# Nanobody mutations against the mitochondrial 10 kDa heat shock protein

The target is the mitochondrial 10 kDa heat shock protein, the co-chaperonin of Hsp60. The binder is a 118-residue nanobody, numbered sequentially along its chain.

Target sequence: MATKLKSAKSIVPLLDRILVQRIKADTKTASGIFLPEKSVEKLSEGRVISVGKGGYNKEGKLAQPSVAVGDRVLLPAYGGSNIKVGEEEYSLYRDHELLAIIKE

Starting nanobody: QVQLQESGGGLVQPGGSLRLSCAASGSSFSIYAMGWYRQVPGKERELVATIDINGVTQFADSARGRFTISRGNAKNTVYLQMNNLKPEDTAVYYCWSLHPYNADRDTWGQGTQVTVSS

The predicted pose of the binder on its target:
């Protein structure tokens, strides 16, 4: 995405879209073991920065997103729309594309 | 370093109302979101309400319809208006803020006691 944006507040997620700030992957696990990036299916983590108002369910009612602002989430290896804001990288996902909430 | 200061807690009768306030200071970066969590002794801290940088709000099911959350205009302040309070709302309410990357990801206030009892 080549769009020049001034700040994350310029991005208002529509419907069930979730704006995520990617957390830079550490090549070292909590146990101190290095993970070679090229030999592992790359899953990324993110922090939910903003959420849309939700999507419409089969009954036509507005359904809240499955995640809340501040959640740490597991992201798929593929998908999402990447957006650069200054030096920061963000991604937009549909609610159903997020894999999991990571409890701390 | 962002600091959060809560106010507005206290004792109220069932059916009553309280307005909690939280002021953030000490940051030159935009705060991505602010909100309120609460904790009853012996239970985990739970979300009550949040408001993000775009004014989009989220509520726990237990709060939806009774509580509203708003942000002060040019102030780094968030308000939680709690109406029709029930004994189950008794808890310590913590202000929470979400920060830009490369800082502590979130900050918590010291908490303010809300007690709903006759």
């Amino acid at each position: 995405m080549a769009t020049k944006l001034k700040s994350a507040k310029s991005i208002v997620p529509l419907l069930d879209r979730i704006l995520v700030q990617r957390i830079k992957a550490d090549t070292k696990t909590a146990s101190g073991i290095f993970l070679p990036e090229k030999s592992v299916e790359k899953l990324s983590e993110g922090r939910v920065i903003s959420v849309g108002k939700g999507g419409y369910n089969k009954e036509g009612k507005l359904a809240q997103p499955s995640v809340a602002v501040g959640d740490r989430v597991l992201l798929p290896a593929y998908g999402g729309s990447n957006i650069k804001v200054g030096e920061e990288e963000y991604s937009l996902y549909r609610d159903h594309e997020l894999l999991a909430i990571i409890k701390e | 370093q962002v600091q959060l200061q809560e106010s507005g807690g206290g004792l109220v009768q069932p059916g009553g109302s309280l307005r909690l306030s939280c002021a953030a200071s000490g940051s030159s970066f935009s705060i991505y979101a602010m909100g309120w969590y609460r904790q009853v002794p012996g239970k985990e801290r739970e979300l009550v309400a949040t408001i993000d940088i775009n004014g989009v709000t989220q509520f726990a099911d237990s709060a939806r319809g009774r509580f509203t959350i708003s942000r002060g205009n040019a102030k780094n302040t968030v308000y939680l208006q709690m109406n029709n309070l029930k004994p189950e709302d008794t808890a310590v309410y913590y202000c929470w803020s979400l920060h830009p990357y490369n800082a502590d990801r979130d900050t918590w206030g010291q908490g303010t006691q809300v007690t709903v009892s006759s």

The site centers on the target's strand residues Arg47 to Val51 and on nearby Val69 and Gly70, with Lys9 to Val12, Glu88 and Tyr90 around them. All three of the nanobody's binding loops (CDRs) touch it at the start.

All structures and binding effects here come from computation rather than experiment. Each trial mutates the baseline, the best nanobody so far, and is compared with it.

## Trial 1: Val56 to Ile, Gln58 to Trp

This CDR2 pair is predicted to be advantageous. Val56 only grazes the target, whereas the longer Ile packs against target Val51. Gln58 hydrogen-bonds to the target backbone at Val67 and Val69; Trp bonds at Pro65 and Val67 and lies against Gln64, Val67 and Ala68. Binder Phe59 gains a backbone hydrogen bond to target Gln64. Fuller coverage of this loop may explain the gain, and both mutations are kept.

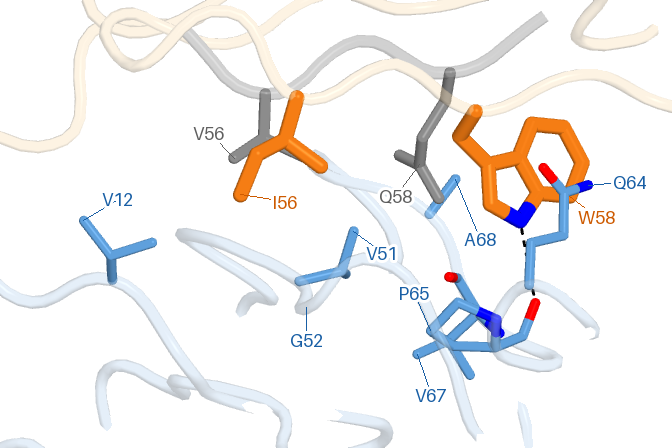
Gln58 to Trp and Val56 to Ile near target Val51, Gln64 and Val67, with old side chains gray, new ones orange and target residues blue. Only one of the repeated predictions is pictured each time, with dashes for its possible hydrogen bonds; only those that persist from model to model count as bonds in the text.

## Trial 2: Tyr32 to Lys, Asp106 to Phe

Computed binding goes down sharply, with no reliable pose. In the baseline, Tyr32 of CDR1 rests on target Ile49 and Ser50, and Asp106 of CDR3 forms a salt bridge with target Arg47. Losing either the ring or the charge pair could be responsible.

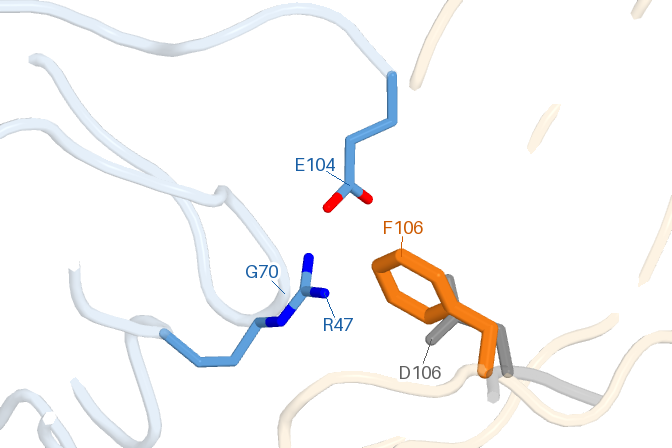
Asp106 to Phe near target Arg47, Gly70 and Glu104.

## Trial 3: Pro100 to Val

This CDR3 mutation is predicted to stabilize the complex. Pro100 has no consistent contact, but Val packs on target Ile49 and makes a backbone hydrogen bond to target Tyr90. Unlike proline, valine has a backbone NH and leaves the loop freer, which may help it settle. Binder Tyr32 leaves Ile49, and binder Thr50 replaces Ala33 against target Val69. Val100 joins the baseline.

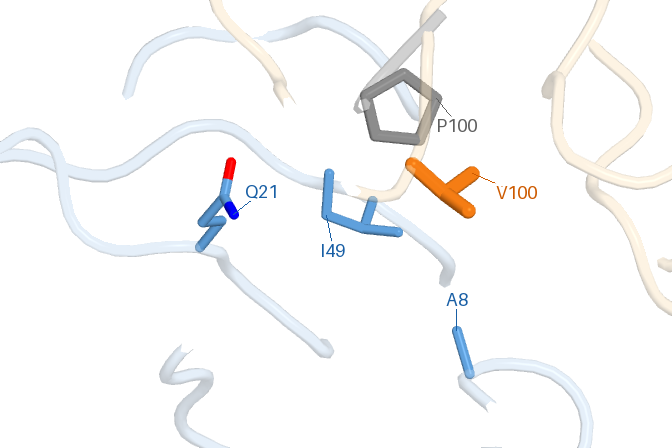
Pro100 to Val near target Ala8, Gln21 and Ile49.

## Trial 4: Asn54 to Tyr, Trp96 to Tyr, Tyr101 to Arg

Together these are predicted to be very damaging, and the binder cannot be placed with confidence. Each alters a working contact: Asn54 with target Ile11 and Val12, Trp96 with target Val69 and Gly70, and Tyr101 with target Ala8 and Gln21. Their effects cannot be separated.

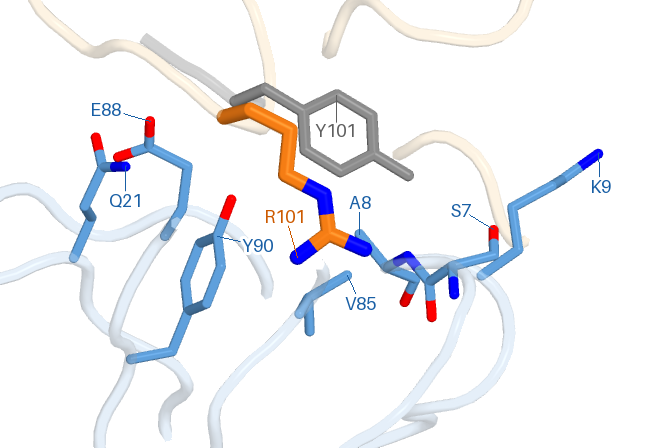
Tyr101 to Arg near target Ala8, Gln21 and Tyr90, with the variant laid onto the baseline pose.

## Trial 5: Asp52 to Arg, Asn54 to Leu, Asn102 to Lys

The combination is predicted to destabilize the complex severely, leaving no dependable pose. Arg may be too long for the place of Asp52 against target Ser50, and the Leu side chain cannot reproduce the hydrogen bond from Asn54 to the backbone of target Ile11. Asn102 only brushes target Gln21 in the baseline.

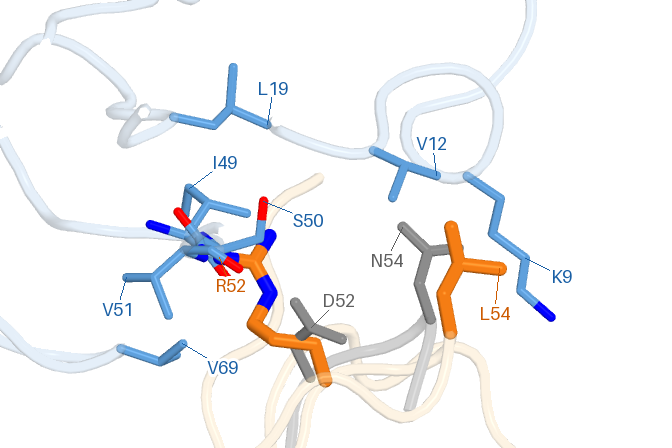
Asp52 to Arg and Asn54 to Leu near target Val12 and Ser50, with the variant laid onto the baseline pose.

## Trial 6: Thr50 to Ala, Asp106 to Thr

Computed binding goes down. Ala hardly reaches target Val69, on which Thr50 packs, and neutral Thr106 gives up the salt bridge to target Arg47 without finding another partner. Binder Trp58 also loses contacts with target Pro65 and Val67.

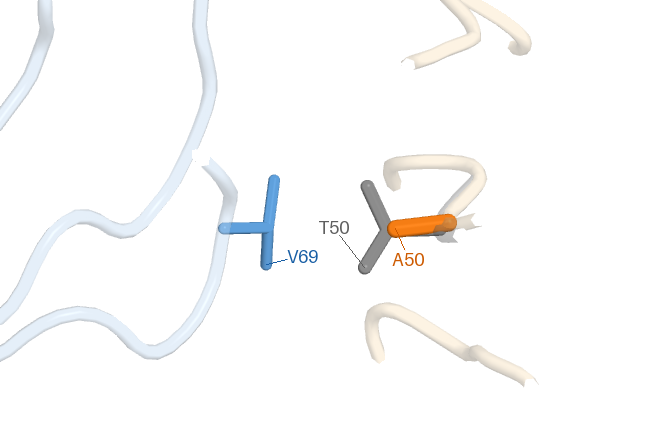
Thr50 to Ala beside target Val69.

## Trial 7: Ala33 to Thr, Phe59 to Met, Tyr101 to Phe

These changes are predicted to be highly damaging, and no credible pose emerges. Phe lacks the hydroxyl with which Tyr101 hydrogen-bonds to the backbone of target Ala8, one possible cause. Ala33 only skims target Ile49 and Val69, and Phe59 binds through its backbone, so the contacts say little about those mutations.

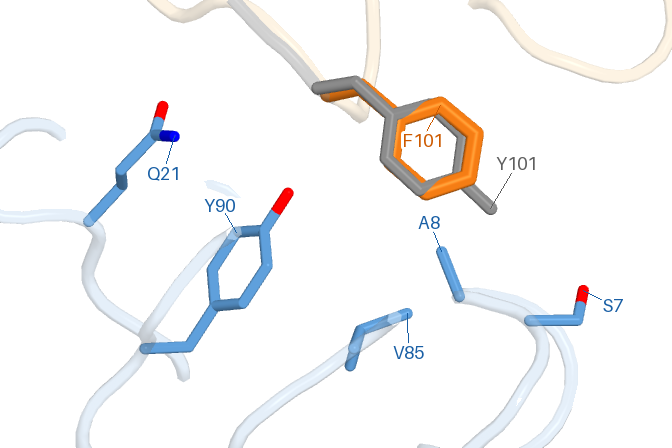
Tyr101 to Phe near target Ser7, Ala8 and Gln21.

## Trial 8: Ile53 to Val, Trp58 to Gln, Val100 to Ala

Shrinking all three side chains is predicted to destabilize the complex greatly. Val53 keeps target Lys9 but loses Ala8. Gln58 recovers its original hydrogen bonds but lacks the ring's packing on target Gln64 and Val67. Ala100 keeps the backbone bond to target Tyr90 but no longer packs on Ile49. Hydrogen bonds apparently do not make up for the lost packing.

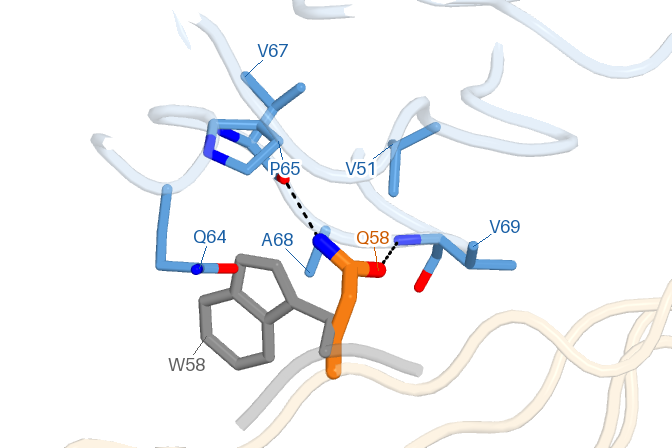
Trp58 to Gln near target Gln64, Val67 and Val69.

## Trial 9: Phe59 to Asn, Trp96 to Tyr

The pair is predicted to be damaging. Asn59 preserves the backbone bond to target Gln64. Trp96 spans target Val69 and Gly70, while the smaller Tyr covers only Gly70. That lost hydrophobic contact is the likelier cause, though it is not tested alone.

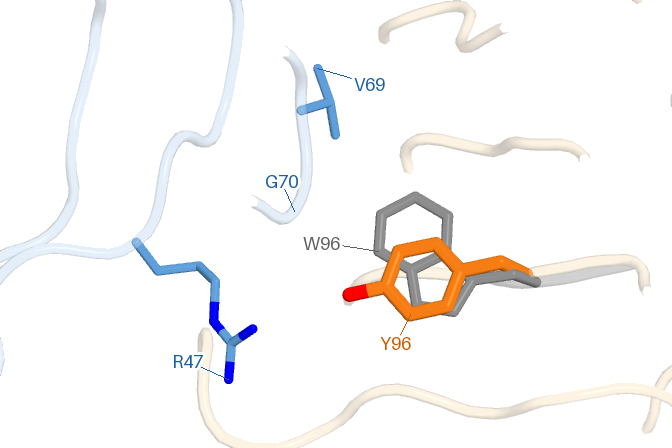
Trp96 to Tyr near target Val69 and Gly70.

## Trial 10: Leu98 to Ile, Val100 to Ala, Asn102 to Ser

Computed binding goes down steeply. Ile98 retains the packing of Leu on target Arg47 and adds Gly70, and position 102 stays marginal. Ala100, however, scarcely reaches target Ile49 or Tyr90, and the bridge from binder Asp106 to Arg47 breaks. The changes may jointly unseat CDR3.

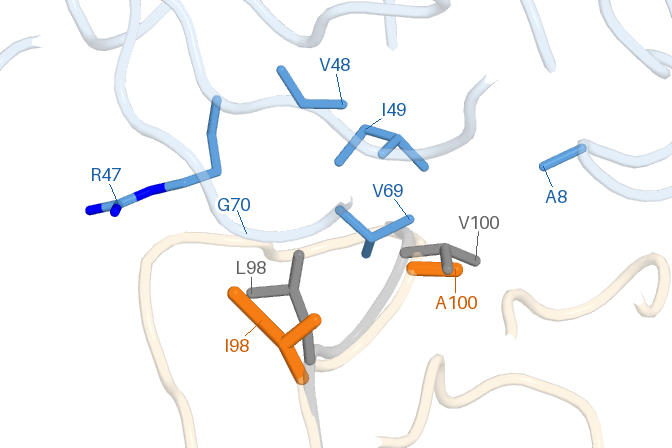
Leu98 to Ile and Val100 to Ala near target Arg47, Ile49 and Gly70.

## Trial 11: Asp106 to Trp

Alone, this mutation is predicted to be strongly damaging. Trp packs on target Arg47 and Gly70 in place of the salt bridge to Arg47, and binder Trp58 loses its packing on target Val67. Aromatic bulk seems a poor substitute for a charge pair here.

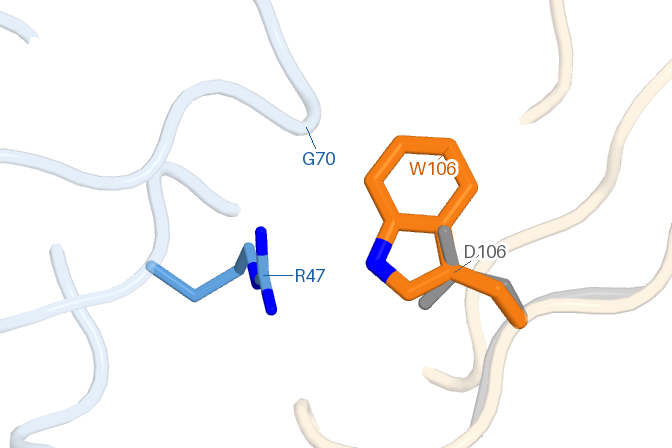
Asp106 to Trp beside target Arg47 and Gly70.

## Trial 12: Asn54 to Leu, Ile56 to Asp

This exchange is predicted to destabilize the complex badly, and the pose becomes uncertain. It removes the polar group that bonds to the backbone of target Ile11 and puts a charge where Ile56 packs on target Val51 and Lys53. Either mismatch could matter.

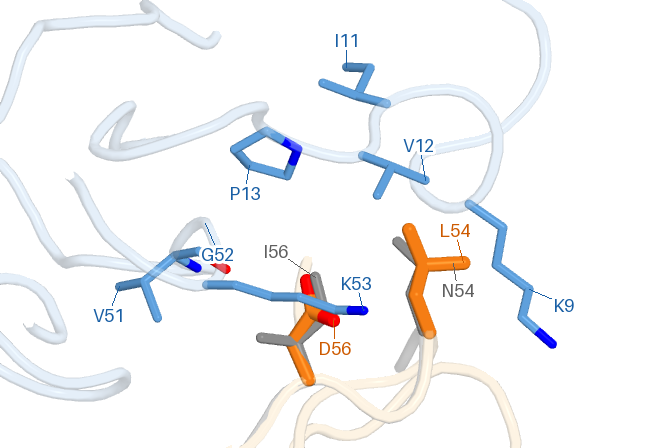
Asn54 to Leu and Ile56 to Asp near target Ile11, Val51 and Lys53, with the variant laid onto the baseline pose.

## Trial 13: Ile53 to Asp, Phe59 to Ser, Ala103 to Ser

Computed binding goes down by a wide margin. Asp53 keeps target Lys9 but not Ala8, and Ser59 still bonds to target Gln64. Ser103 loses the packing and backbone hydrogen bonds that Ala makes with target Gln21 and Arg47. CDR1 gains contacts at target Ala8 and Lys9 while CDR2 loses others, suggesting that the binder shifts.

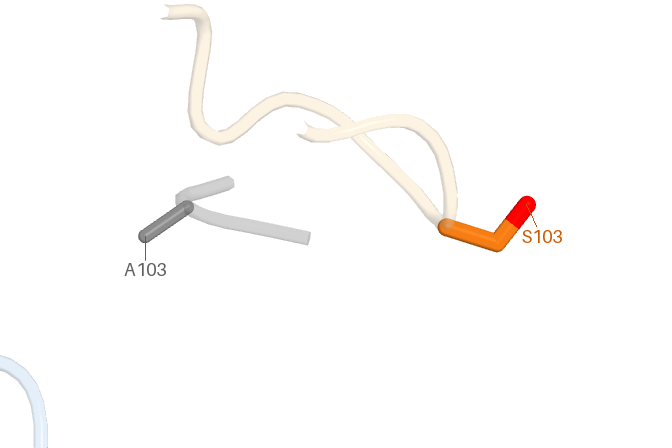
Ala103 to Ser, with the baseline binder laid onto the new pose and no target residue close enough to draw.

## Trial 14: Leu98 to Gly

This single mutation is predicted to be severely damaging, with no trustworthy pose. Leu98 packs against target Arg47. Glycine removes that side chain and makes the backbone more flexible, so it probably both leaves a gap and loosens CDR3.

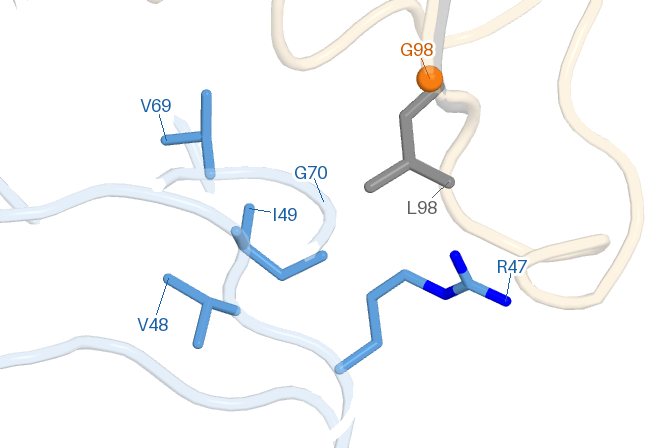
Leu98 to Gly near target Arg47, Ile49 and Gly70.

## Trial 15: Thr50 to Val, Ile56 to Ser, Phe59 to Asn

The set is predicted to destabilize the complex, and the binder adopts a different pose. Val50 meets target Leu43 and Leu74 instead of Val69. Ser56 meets target Glu41 and Leu43 instead of Val51 and Lys53, and position 59 loses its bond to target Gln64. These new contacts say little about fit at the original site.

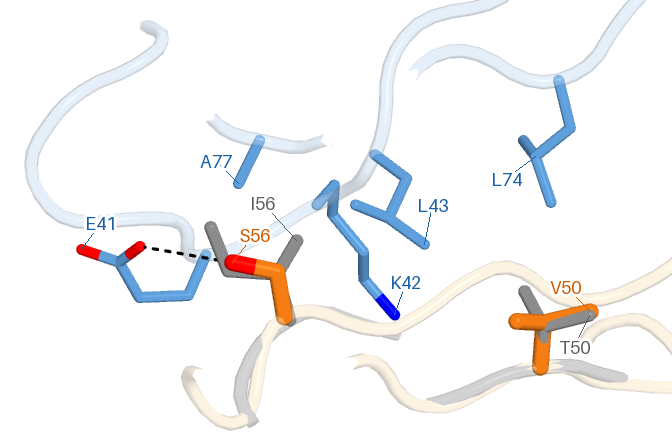
Ile56 to Ser and Thr50 to Val near target Glu41, Leu43 and Leu74, with the baseline binder laid onto the new pose.

## Trial 16: Ile56 to Pro, Leu98 to Phe

Computed binding goes down drastically, and no convincing pose is found. Proline may distort CDR2 where Ile56 meets target Val51 and Lys53, while Phe may be too bulky for the space Leu98 fills beside target Arg47.

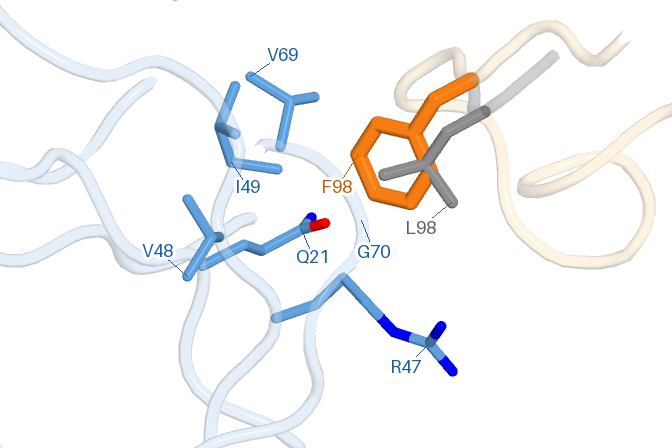
Leu98 to Phe near target Arg47, Ile49 and Gly70.

## Trial 17: Ala103 to Tyr

The mutation is predicted to be tolerated, with binding essentially unchanged. Tyr preserves the contacts of Ala with target Gln21 and Arg47, and adds packing on Ile23 and a hydrogen bond to the backbone of Lys24. Why these additions bring no gain is unclear. The baseline keeps Ala103.

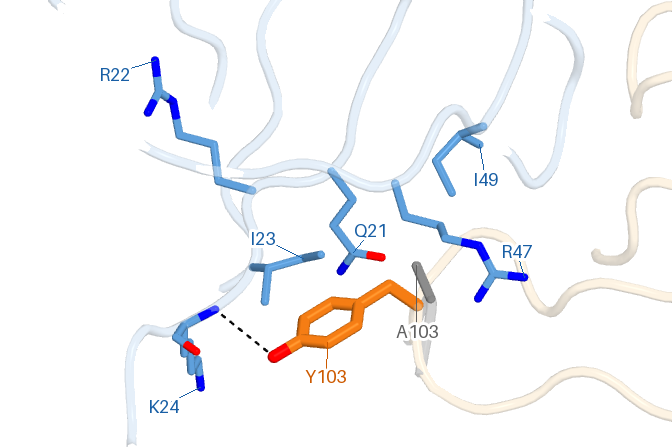
Ala103 to Tyr near target Gln21, Ile23, Lys24 and Arg47.

## Trial 18: Asn54 to His, Val100 to Ile, Asp106 to Lys

This combination is predicted to be advantageous. His54 keeps the contacts of Asn with target Ile11 and Val12 and adds packing and a hydrogen bond at Lys9. Ile100 extends the packing from target Ile49 to Ala8 and Lys9. Lys106 places a like charge near target Arg47, but bridges to target Glu104 and hydrogen-bonds to the backbone of Gly70.

Binder framework residue Glu44 also gains a salt bridge with target Lys103, while Trp58 loses target Val67. No single mutation can be credited, and all three are kept.

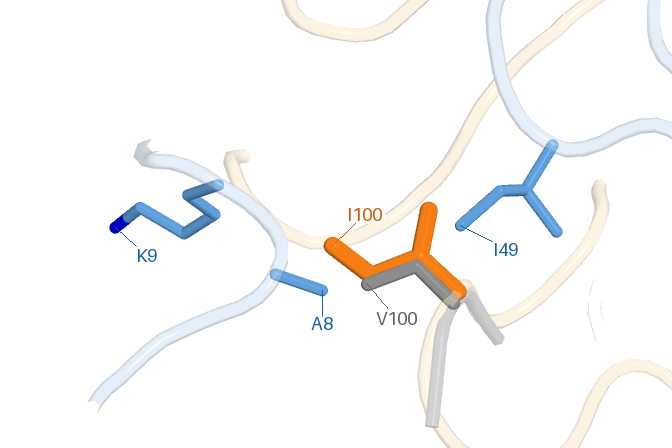
Val100 to Ile near target Ala8, Lys9 and Ile49.

## The resulting design

The best design is that of trial 18, with His54, Ile56, Trp58, Ile100 and Lys106. Its interface is modelled with confidence, and its predicted binding is far better than the starting nanobody's.

Final nanobody: QVQLQESGGGLVQPGGSLRLSCAASGSSFSIYAMGWYRQVPGKERELVATIDIHGITWFADSARGRFTISRGNAKNTVYLQMNNLKPEDTAVYYCWSLHIYNADRKTWGQGTQVTVSS

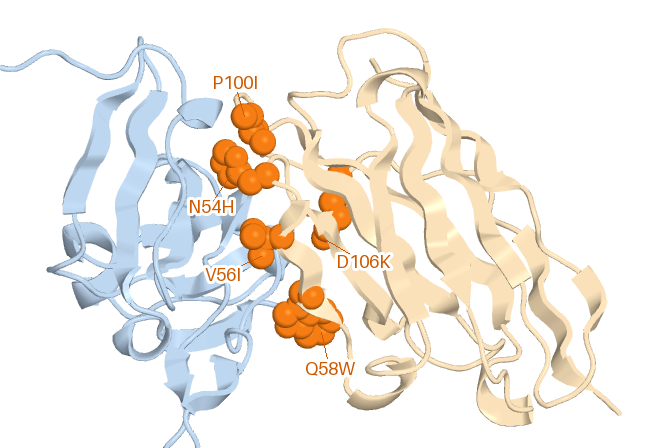
The final complex, with the target pale blue, the binder pale orange and side chains that differ from the start as orange spheres.

## What this target wants from a binder

In CDR3, the predictions favor hydrophobic side chains of fitting size: Trp96 over target Val69 and Gly70, Leu98 against target Arg47, and Val or Ile at 100 on target Ile49. Tyr101 and the backbone at 103 add hydrogen bonds, and 103 accepts Ala or Tyr. Position 106 appears to want a charge with a partner, either Asp with target Arg47 or, alongside His54 and Ile100, Lys with target Glu104.

In CDR2, they favor Thr50 on target Val69, Ile53 on target Lys9, a hydrogen-bonding Asn or His at 54, Ile56 near target Val51 and Lys53, and Trp58 along the target's Gln64 to Ala68 loop.

The clearest things to avoid, each tested alone, are Gly98, Pro100 and Trp106. Combined mutations also argue, less firmly, against Leu54, Ala100, Tyr96, replacing Tyr101, and polar residues or proline at 56.